Nanobody mutants against UPF0102 protein HRbin30_01740

Target, the bacterial UPF0102 protein HRbin30_01740: MRRKATSAATGAVGEAIACRFLESRGYRVIDRNVFCRAGELDLVAWQGDTLVFVEVKTRTSEGLRATVESVHPGKQRRLLRAAEAYLARAGLCPRETRFDVVIVTGVGEETSCTLIIGAFEDRH

Starting nanobody binder, numbered sequentially along the chain: DVQLVESGGGLVNPGGSLRLSCAASGRTFDDYAMGWFRQAPGKEREFVVAISLNGRTFDAVSLEGRFTISRDNAKNTVYLQINSLRPEDTAVYYCASAWIFSRNRFTRPDAYDYWGQGTLVTVSS

Modelled complex:
Amino acid sequence: MRRKATSAATGAVGEAIACRFLESRGYRVIDRNVFCRAGELDLVAWQGDTLVFVEVKTRTSEGLRATVESVHPGKQRRLLRAAEAYLARAGLCPRETRFDVVIVTGVGEETSCTLIIGAFEDRH
Amino acid sequence: DVQLVESGGGLVNPGGSLRLSCAASGRTFDDYAMGWFRQAPGKEREFVVAISLNGRTFDAVSLEGRFTISRDNAKNTVYLQINSLRPEDTAVYYCASAWIFSRNRFTRPDAYDYWGQGTLVTVSS
Repeated sequence: MRRKATSAATGAVGEAIACRFLESRGYRVIDRNVFCRAGELDLVAWQGDTLVFVEVKTRTSEGLRATVESVHPGKQRRLLRAAEAYLARAGLCPRETRFDVVIVTGVGEETSCTLIIGAFEDRH
Repeated sequence: DVQLVESGGGLVNPGGSLRLSCAASGRTFDDYAMGWFRQAPGKEREFVVAISLNGRTFDAVSLEGRFTISRDNAKNTVYLQINSLRPEDTAVYYCASAWIFSRNRFTRPDAYDYWGQGTLVTVSS
């Protein structure tokens, strides 16, 4: 197989869990695993009239030390540019956009999700 | 503009294997996801397999893993390995590229920006 992201199997499981969690919270996930030169988007979902780009982070229950880490400024810029490219290609003009983070903690039976709404802002 | 040229088609026996190539012209081949589609006589163009710009692959479940995509960015080339060929695999095979790729859209022809002219694969009956 071609080069895949490190922890691709773990990341794919985390994304599926996050997707189900978001849908249980009234989000409607419309796309996953968006790739372009500008960057990557994990999940794209509607919440009402707001189009939300969701970053999925995974961690073990033991590794709690990074739970408060937000999206780094460099990654924020890439996410913003990828979101712009996505909107342009898809022909979408939502009233609002937002960037959320879902933290998937644990594996198997001990998996839980934390939702951080509006984890960073588009200041431009 | 991106130009795509497929090659490697031909007549093959059932059960055999074939490797198709798609040469891309353009400076930023690394920026594109690549896919293979096929069109049998009288049928719609259908998705076969795709590879994202970071190497993640996606295939049609109905093809039972007999089709494998790979890419060589140094040669600006994408490949399709077809194994266990069956008469129903007879079709024109098309290479396609997309500058944005997503899990929910990769099977749709309208998600791809550039297309090759196709190469014919005929599996004898």

Every structure and every effect on binding described here comes from computation, not from experiment.

1. The first mutant combines S102->G and Y112->F in the binder's CDR3. S102 hydrogen-bonds to target D31 and rests against target V34, while Y112 only grazes target R89. The mutant scores far below the starting design, which remains the parent. No reliable bound arrangement emerges. Glycine removes the serine hydroxyl and may loosen the loop, though its effect cannot be separated from that of Y112->F.

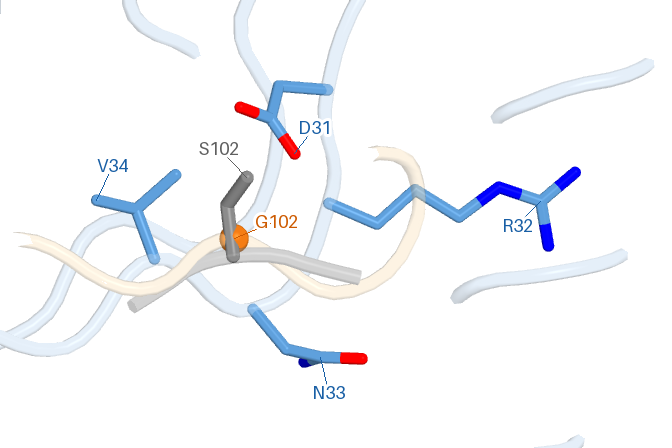
S102->G beside target D31, R32, N33 and V34, with the old side chain gray, the new residue orange and target residues blue. Each close-up shows one of several predicted models, with close polar atoms joined by dashes; the description keeps to bonds found in a majority of the models.

2. R56->S in CDR2 comes with D113->E in CDR3. Binder R56 has no stable contact, whereas D113 forms a salt bridge with target R89. Predicted binding is much weaker. The complex is too uncertain to read new contacts from. Glutamate keeps the charge, so its extra length may be a problem, but losing R56 could also matter.

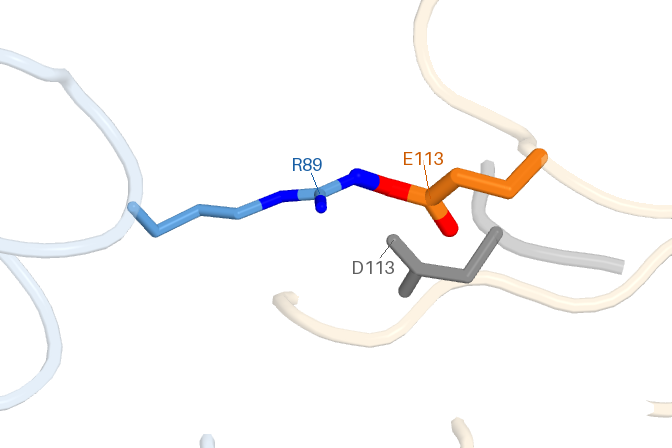
Binder D113->E with target R89.

3. The mutations are D30->S in CDR1 and F101->L in CDR3. Binder D30 has no consistent partner, and F101 makes a main-chain hydrogen bond with the backbone of target F35. The predicted effect is positive, and this mutant becomes the parent. S30 stays free and L101 keeps the backbone bond. Elsewhere, binder R56 and F58 now lie against target F35, and binder I100 reaches target V34. The smaller leucine may let its neighbours settle closer, although neither mutation is tested alone.

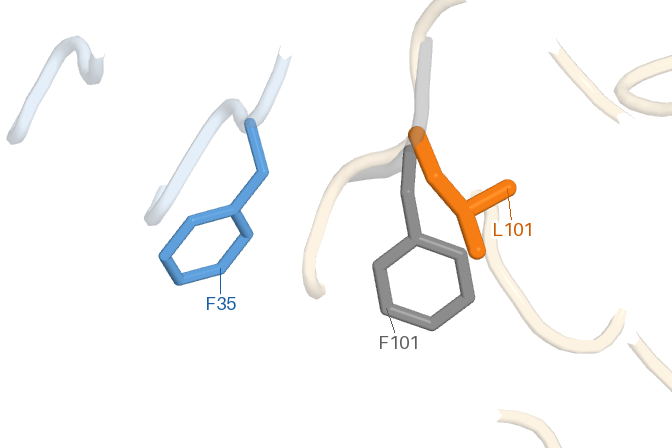
Binder F101->L next to target F35.

4. This mutant carries D31->T in CDR1 and R56->Q in CDR2. Binder D31 lies against target R37 and forms a salt bridge with it; binder R56 leans on target F35. The pair is predicted to weaken binding greatly. T31 and Q56 still touch the same partners, but the salt bridge is gone. That lost charge pairing is the likeliest cause, with a contribution from Q56 possible.

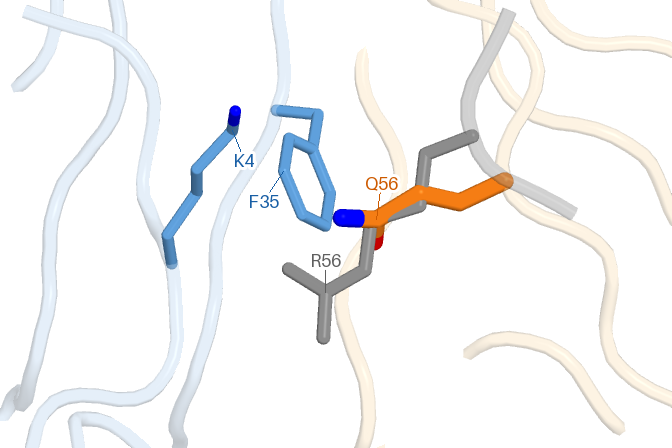
Binder R56->Q with target K4 and F35.

5. S102->T and R103->T alter adjacent CDR3 residues. S102 contacts target D31 and V34. R103 runs along target R32 and N33, bonding backbone to backbone, with its positive charge close to that of R32. The result scores far below the parent. Both threonines make hydrogen bonds to the target, yet binder W99 loses target A85, and binder I100 loses target V34 and Y86. Consecutive beta-branched residues may reshape the loop at the expense of this hydrophobic packing.

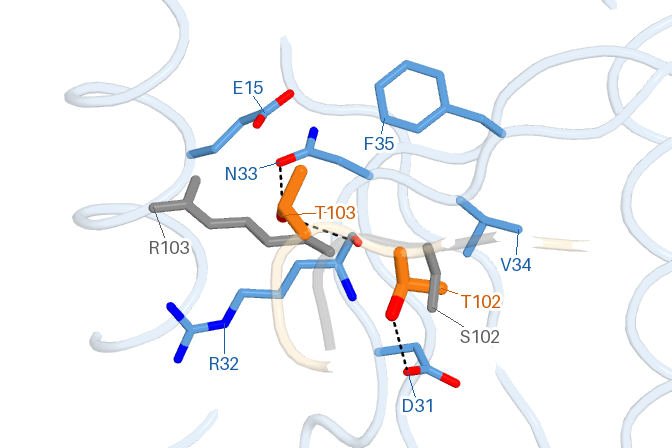
Binder S102->T and R103->T with target E15 and D31 through F35.

6. Binder D31->L is tried alone, replacing the aspartate that pairs with target R37. The predicted effect is strongly negative. The binder can no longer be placed with confidence. Leucine is similar in shape but uncharged, which suggests, together with mutant 4, that R37 needs an acidic partner here.

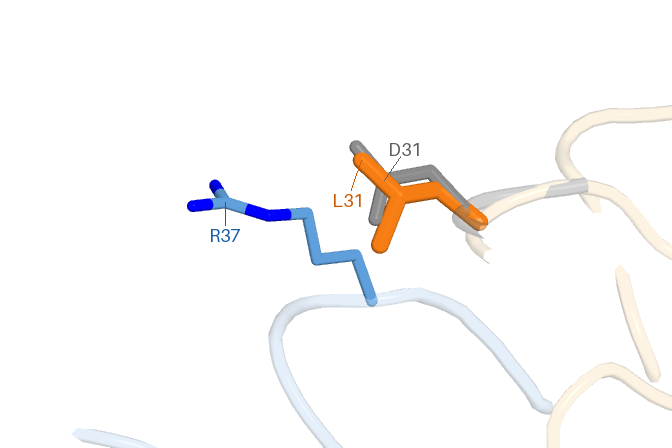
Binder D31->L laid onto the parent's pose, beside target R37.

7. N104->W and R105->H both fall in CDR3. N104 hydrogen-bonds to the backbone of target I30 and, through its own backbone, to target D31; R105 sits near the like-charged target R89. Predicted binding is far weaker than the parent's. W104 spreads over target V29 through R32 and H105 bonds to target D31, but the hydrogen bonds of N104 disappear, and binder W99 leaves target R89. Added bulk probably cannot replace polar bonds along this strand, though H105 may share the blame.

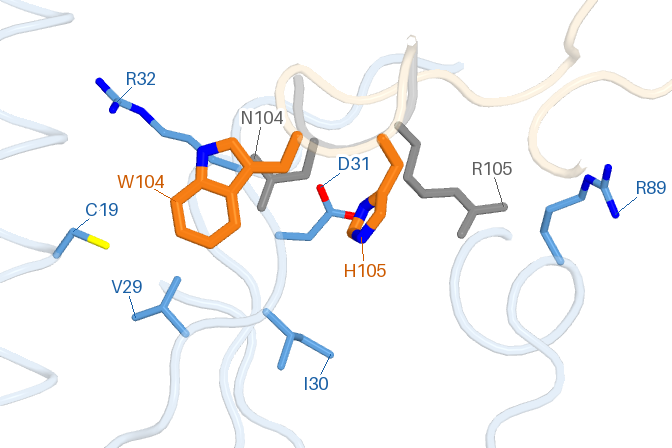
Binder N104->W and R105->H with target C19, V29 through R32, and R89.

8. Next come R105->F and A111->N in CDR3. R105 holds a positive charge near target R89, to which the backbone of A111 hydrogen-bonds. This mutant scores above the parent, and both mutations are carried forward. F105 nestles against Y86, R89 and A90 on the target helix. N111 adds a side-chain hydrogen bond to R89, while binder D110 loses its backbone bond there. Trading repulsion for aromatic packing plausibly helps, and N111 may contribute too.

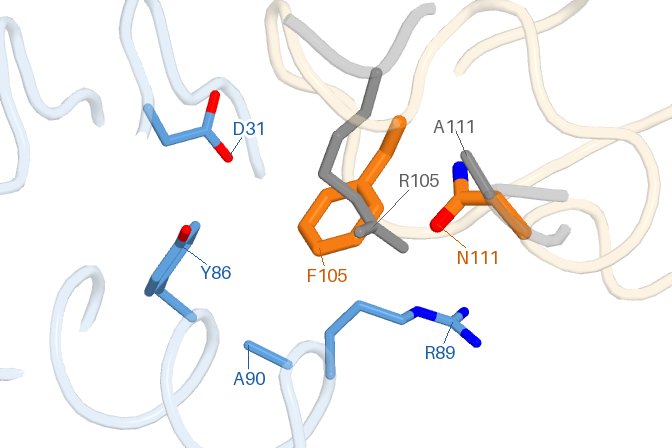
Binder R105->F and A111->N with target D31, Y86, R89 and A90.

9. S52->L in CDR2 is paired with F105->I in CDR3. S52 touches target F35, and F105 covers target Y86, R89 and A90. Together they are predicted to weaken binding sharply. L52 still meets F35, but I105 only skims target D31 and R89. Binder F58 loses F35, and the hydrogen bonds from binder N54 to target E40 and from the N111 side chain to R89 vanish. Crowding in CDR2 and poor reach toward the helix could both be involved.

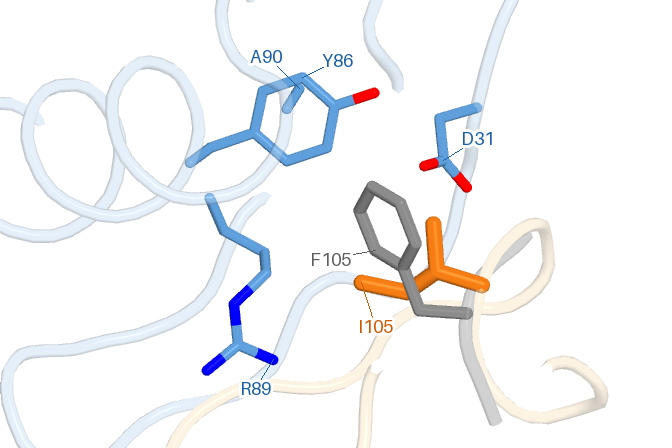
Binder F105->I with target D31, Y86, R89 and A90.

10. S52->N in CDR2 accompanies D110->T in CDR3. In the parent, S52 rests on target F35 and D110 brushes target R89. Predicted binding is weaker. N52 keeps its contact and T110 has no lasting one, while binder F58 again leaves F35 and N111 loses its side-chain bond to R89. With both larger residues at 52, the F58 contact disappears, hinting that space here is tight.

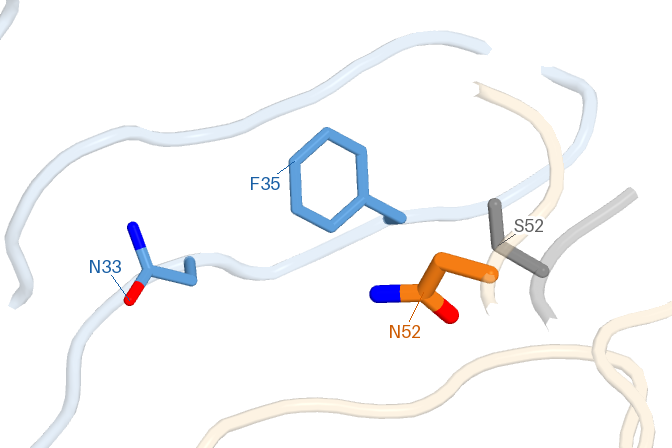
Binder S52->N near target N33 and F35.

11. CDR2 receives N54->K and R56->W. N54 hydrogen-bonds to target E40, and R56 lies on target F35. The mutant scores about level with the parent and is not kept. K54 forms a salt bridge with E40, and W56 touches target A5 as well as F35. These positions seem tolerant, unless opposing effects cancel.

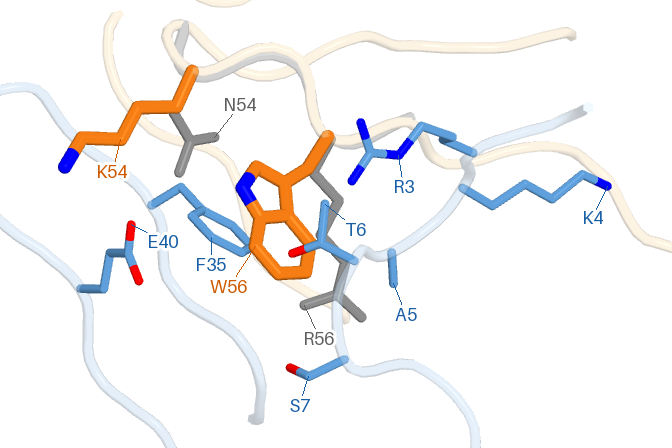
Binder N54->K and R56->W with target R3 through S7, F35 and E40.

12. I100->V shortens a CDR3 side chain that spans target strand residues V34 and C36 and helix residues A85, Y86 and R89. The predicted effect is negative. V100 retains only A85 and R89, although binder N111 gains packing against R89. The extra carbon of isoleucine probably helps fill the space between strand and helix.

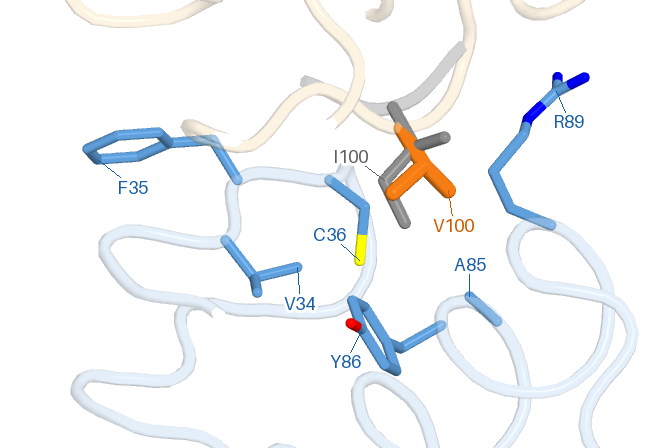
Binder I100->V among target V34, F35, C36, A85, Y86 and R89.

13. D59->H changes a CDR2 residue with no persistent target contact. Predicted binding is essentially unchanged, and the parent stays. H59 finds no partner either, so this side chain probably matters little to the interface.

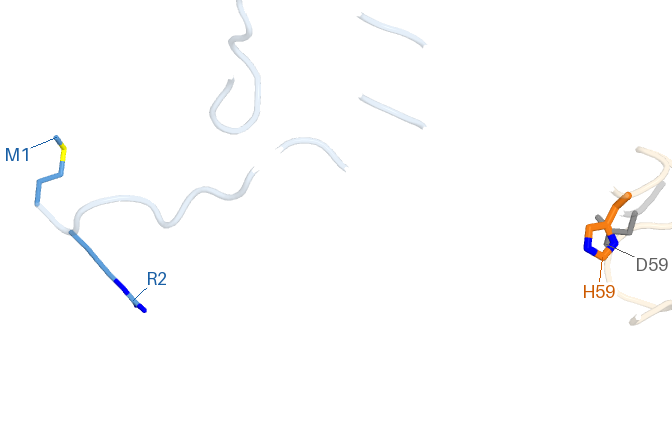
Binder D59->H with target M1 and R2.

14. L53->Y replaces a CDR2 leucine that sits against target C36 and R37. The predicted effect is neutral, so L53 is retained. Tyrosine preserves both contacts and adds a hydrogen bond to target E40, while binder W99 loses its packing against target R89. The gain and loss may offset each other.

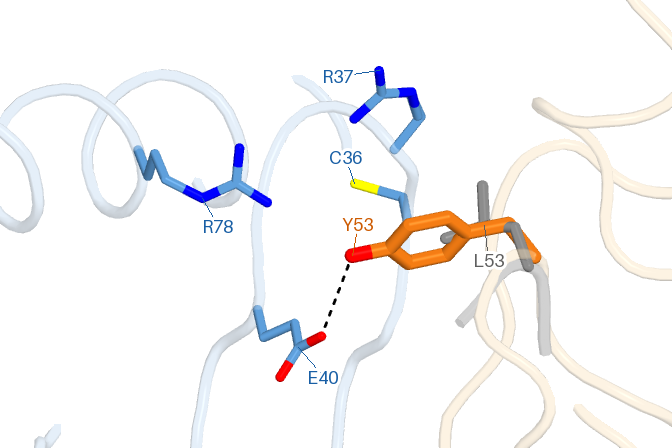
Binder L53->Y with target C36, R37, E40 and R78.

15. F105->G removes the CDR3 ring that lies on target Y86, R89 and A90. This single mutant scores far below the parent. G105 makes no stable contact, and binder N111 loses its side-chain bond to R89. The ring appears to anchor the loop on the helix, although glycine's flexibility may add to the cost.

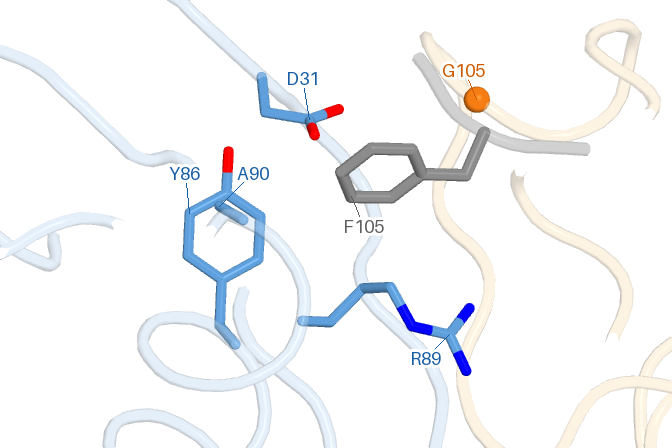
Binder F105->G with target D31, Y86, R89 and A90.

16. I100->Y and D110->E are combined in CDR3. I100 sits between the target's strand and helix, from V34 and C36 across to A85, Y86 and R89; D110 only just reaches R89. Predicted binding is much weaker. No dependable model of the complex results. Tyrosine may be too large for the space isoleucine occupies, but an effect of E110 cannot be excluded.

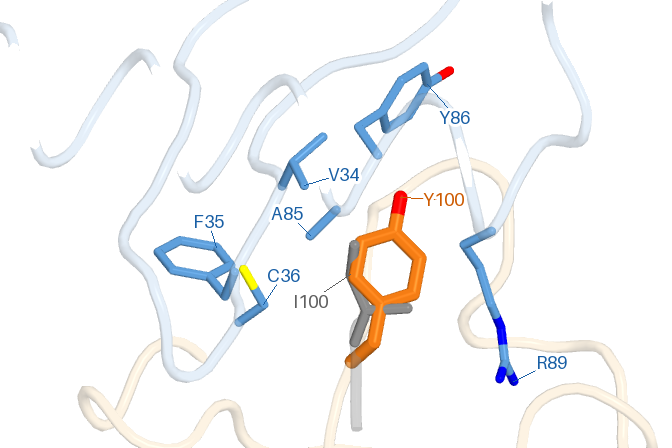
Binder I100->Y among target V34, F35, C36, A85, Y86 and R89.

17. I100->V returns, now with N111->G. Binder I100 bridges the target's strand and helix, and N111 bonds to target R89 through both backbone and side chain. The mutant scores about the same as the parent, which is kept. V100 touches target C36, A85 and R89, G111 merely grazes R89, and binder W99 loses A85 and R89. These contacts do not explain why the pair fares better than I100->V alone, but the result suggests that the N111 bonds are dispensable.

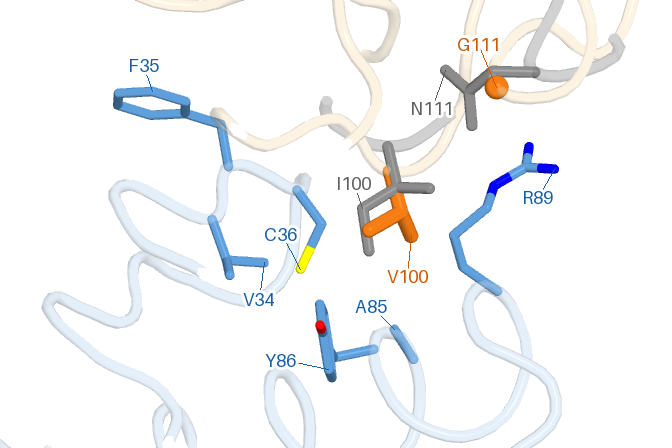
Binder I100->V and N111->G with target V34 through C36, A85, Y86 and R89.

18. R103->D reverses a charge in CDR3. The backbone of R103 bonds to target D31 and R32, while its side chain lies near the positive charge of R32. The mutation is predicted to strengthen binding and is kept. D103 preserves the backbone bonds, rests against target R32 and N33, and hydrogen-bonds to N33; binder R56 also gains a bond to N33. Relief of repulsion and the added bonds probably account for the gain, as no salt bridge appears. Threonine also removed the positive charge in mutant 5, where its branching or the accompanying S102->T may have outweighed any benefit.

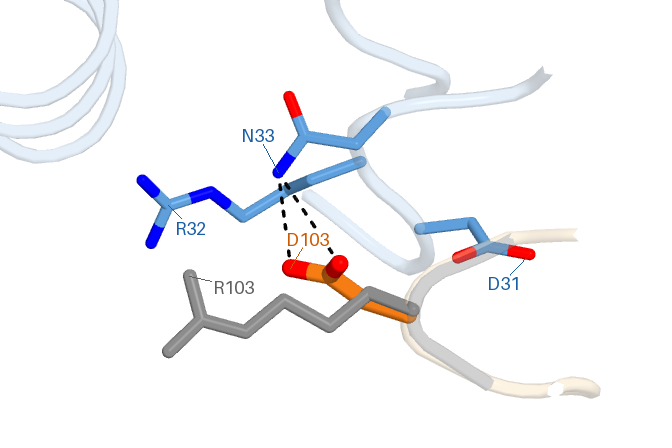
Binder R103->D beside target D31, R32 and N33.

Mutant 18 is the best design overall and scores far above the starting nanobody, with a confidently predicted interface. It carries D30->S, F101->L, R103->D, R105->F and A111->N.

Final sequence: DVQLVESGGGLVNPGGSLRLSCAASGRTFSDYAMGWFRQAPGKEREFVVAISLNGRTFDAVSLEGRFTISRDNAKNTVYLQINSLRPEDTAVYYCASAWILSDNFFTRPDNYDYWGQGTLVTVSS

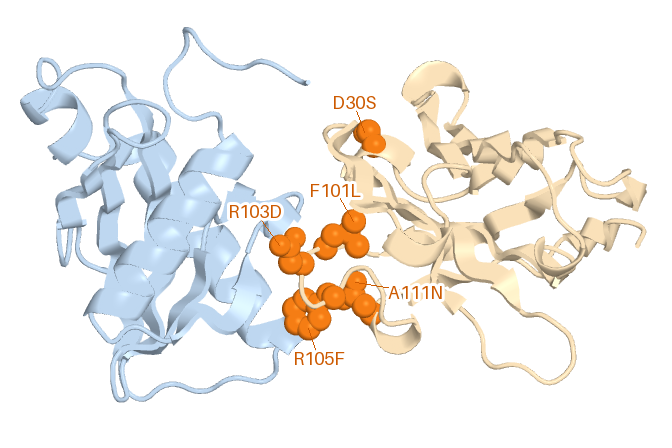
The whole final complex, with the target pale blue, the binder pale orange and side chains that differ from the start as orange spheres.

The predictions favor a binder whose CDR3 hydrogen-bonds along target I30 to F35 while packing against the helix at target A85 to A90. Along the strand, binder positions 101 and 103 supply backbone pairing, with leucine sufficient at 101 and aspartate preferred to arginine at 103. Small polar residues, serine at 102 and asparagine at 104, appear to suit the neighbouring sites, though their replacements are tested only in pairs. Toward the helix, the favored side chains are isoleucine at 100 and an aromatic phenylalanine at 105, with binder W99 adding further packing.

Around this core, the models favor aspartate at binder 31 for target R37 and, less certainly, at binder 113 for target R89. In CDR2, a small serine at 52 seems to leave room for F58 on target F35, while 53, 54 and 59 accept the substitutions tried. The changes to avoid, on these predictions, are removing the acid at binder 31, placing positive charge beside target R32 or R89, losing the ring at 105, and probably adding bulk at 52, 100 or 104.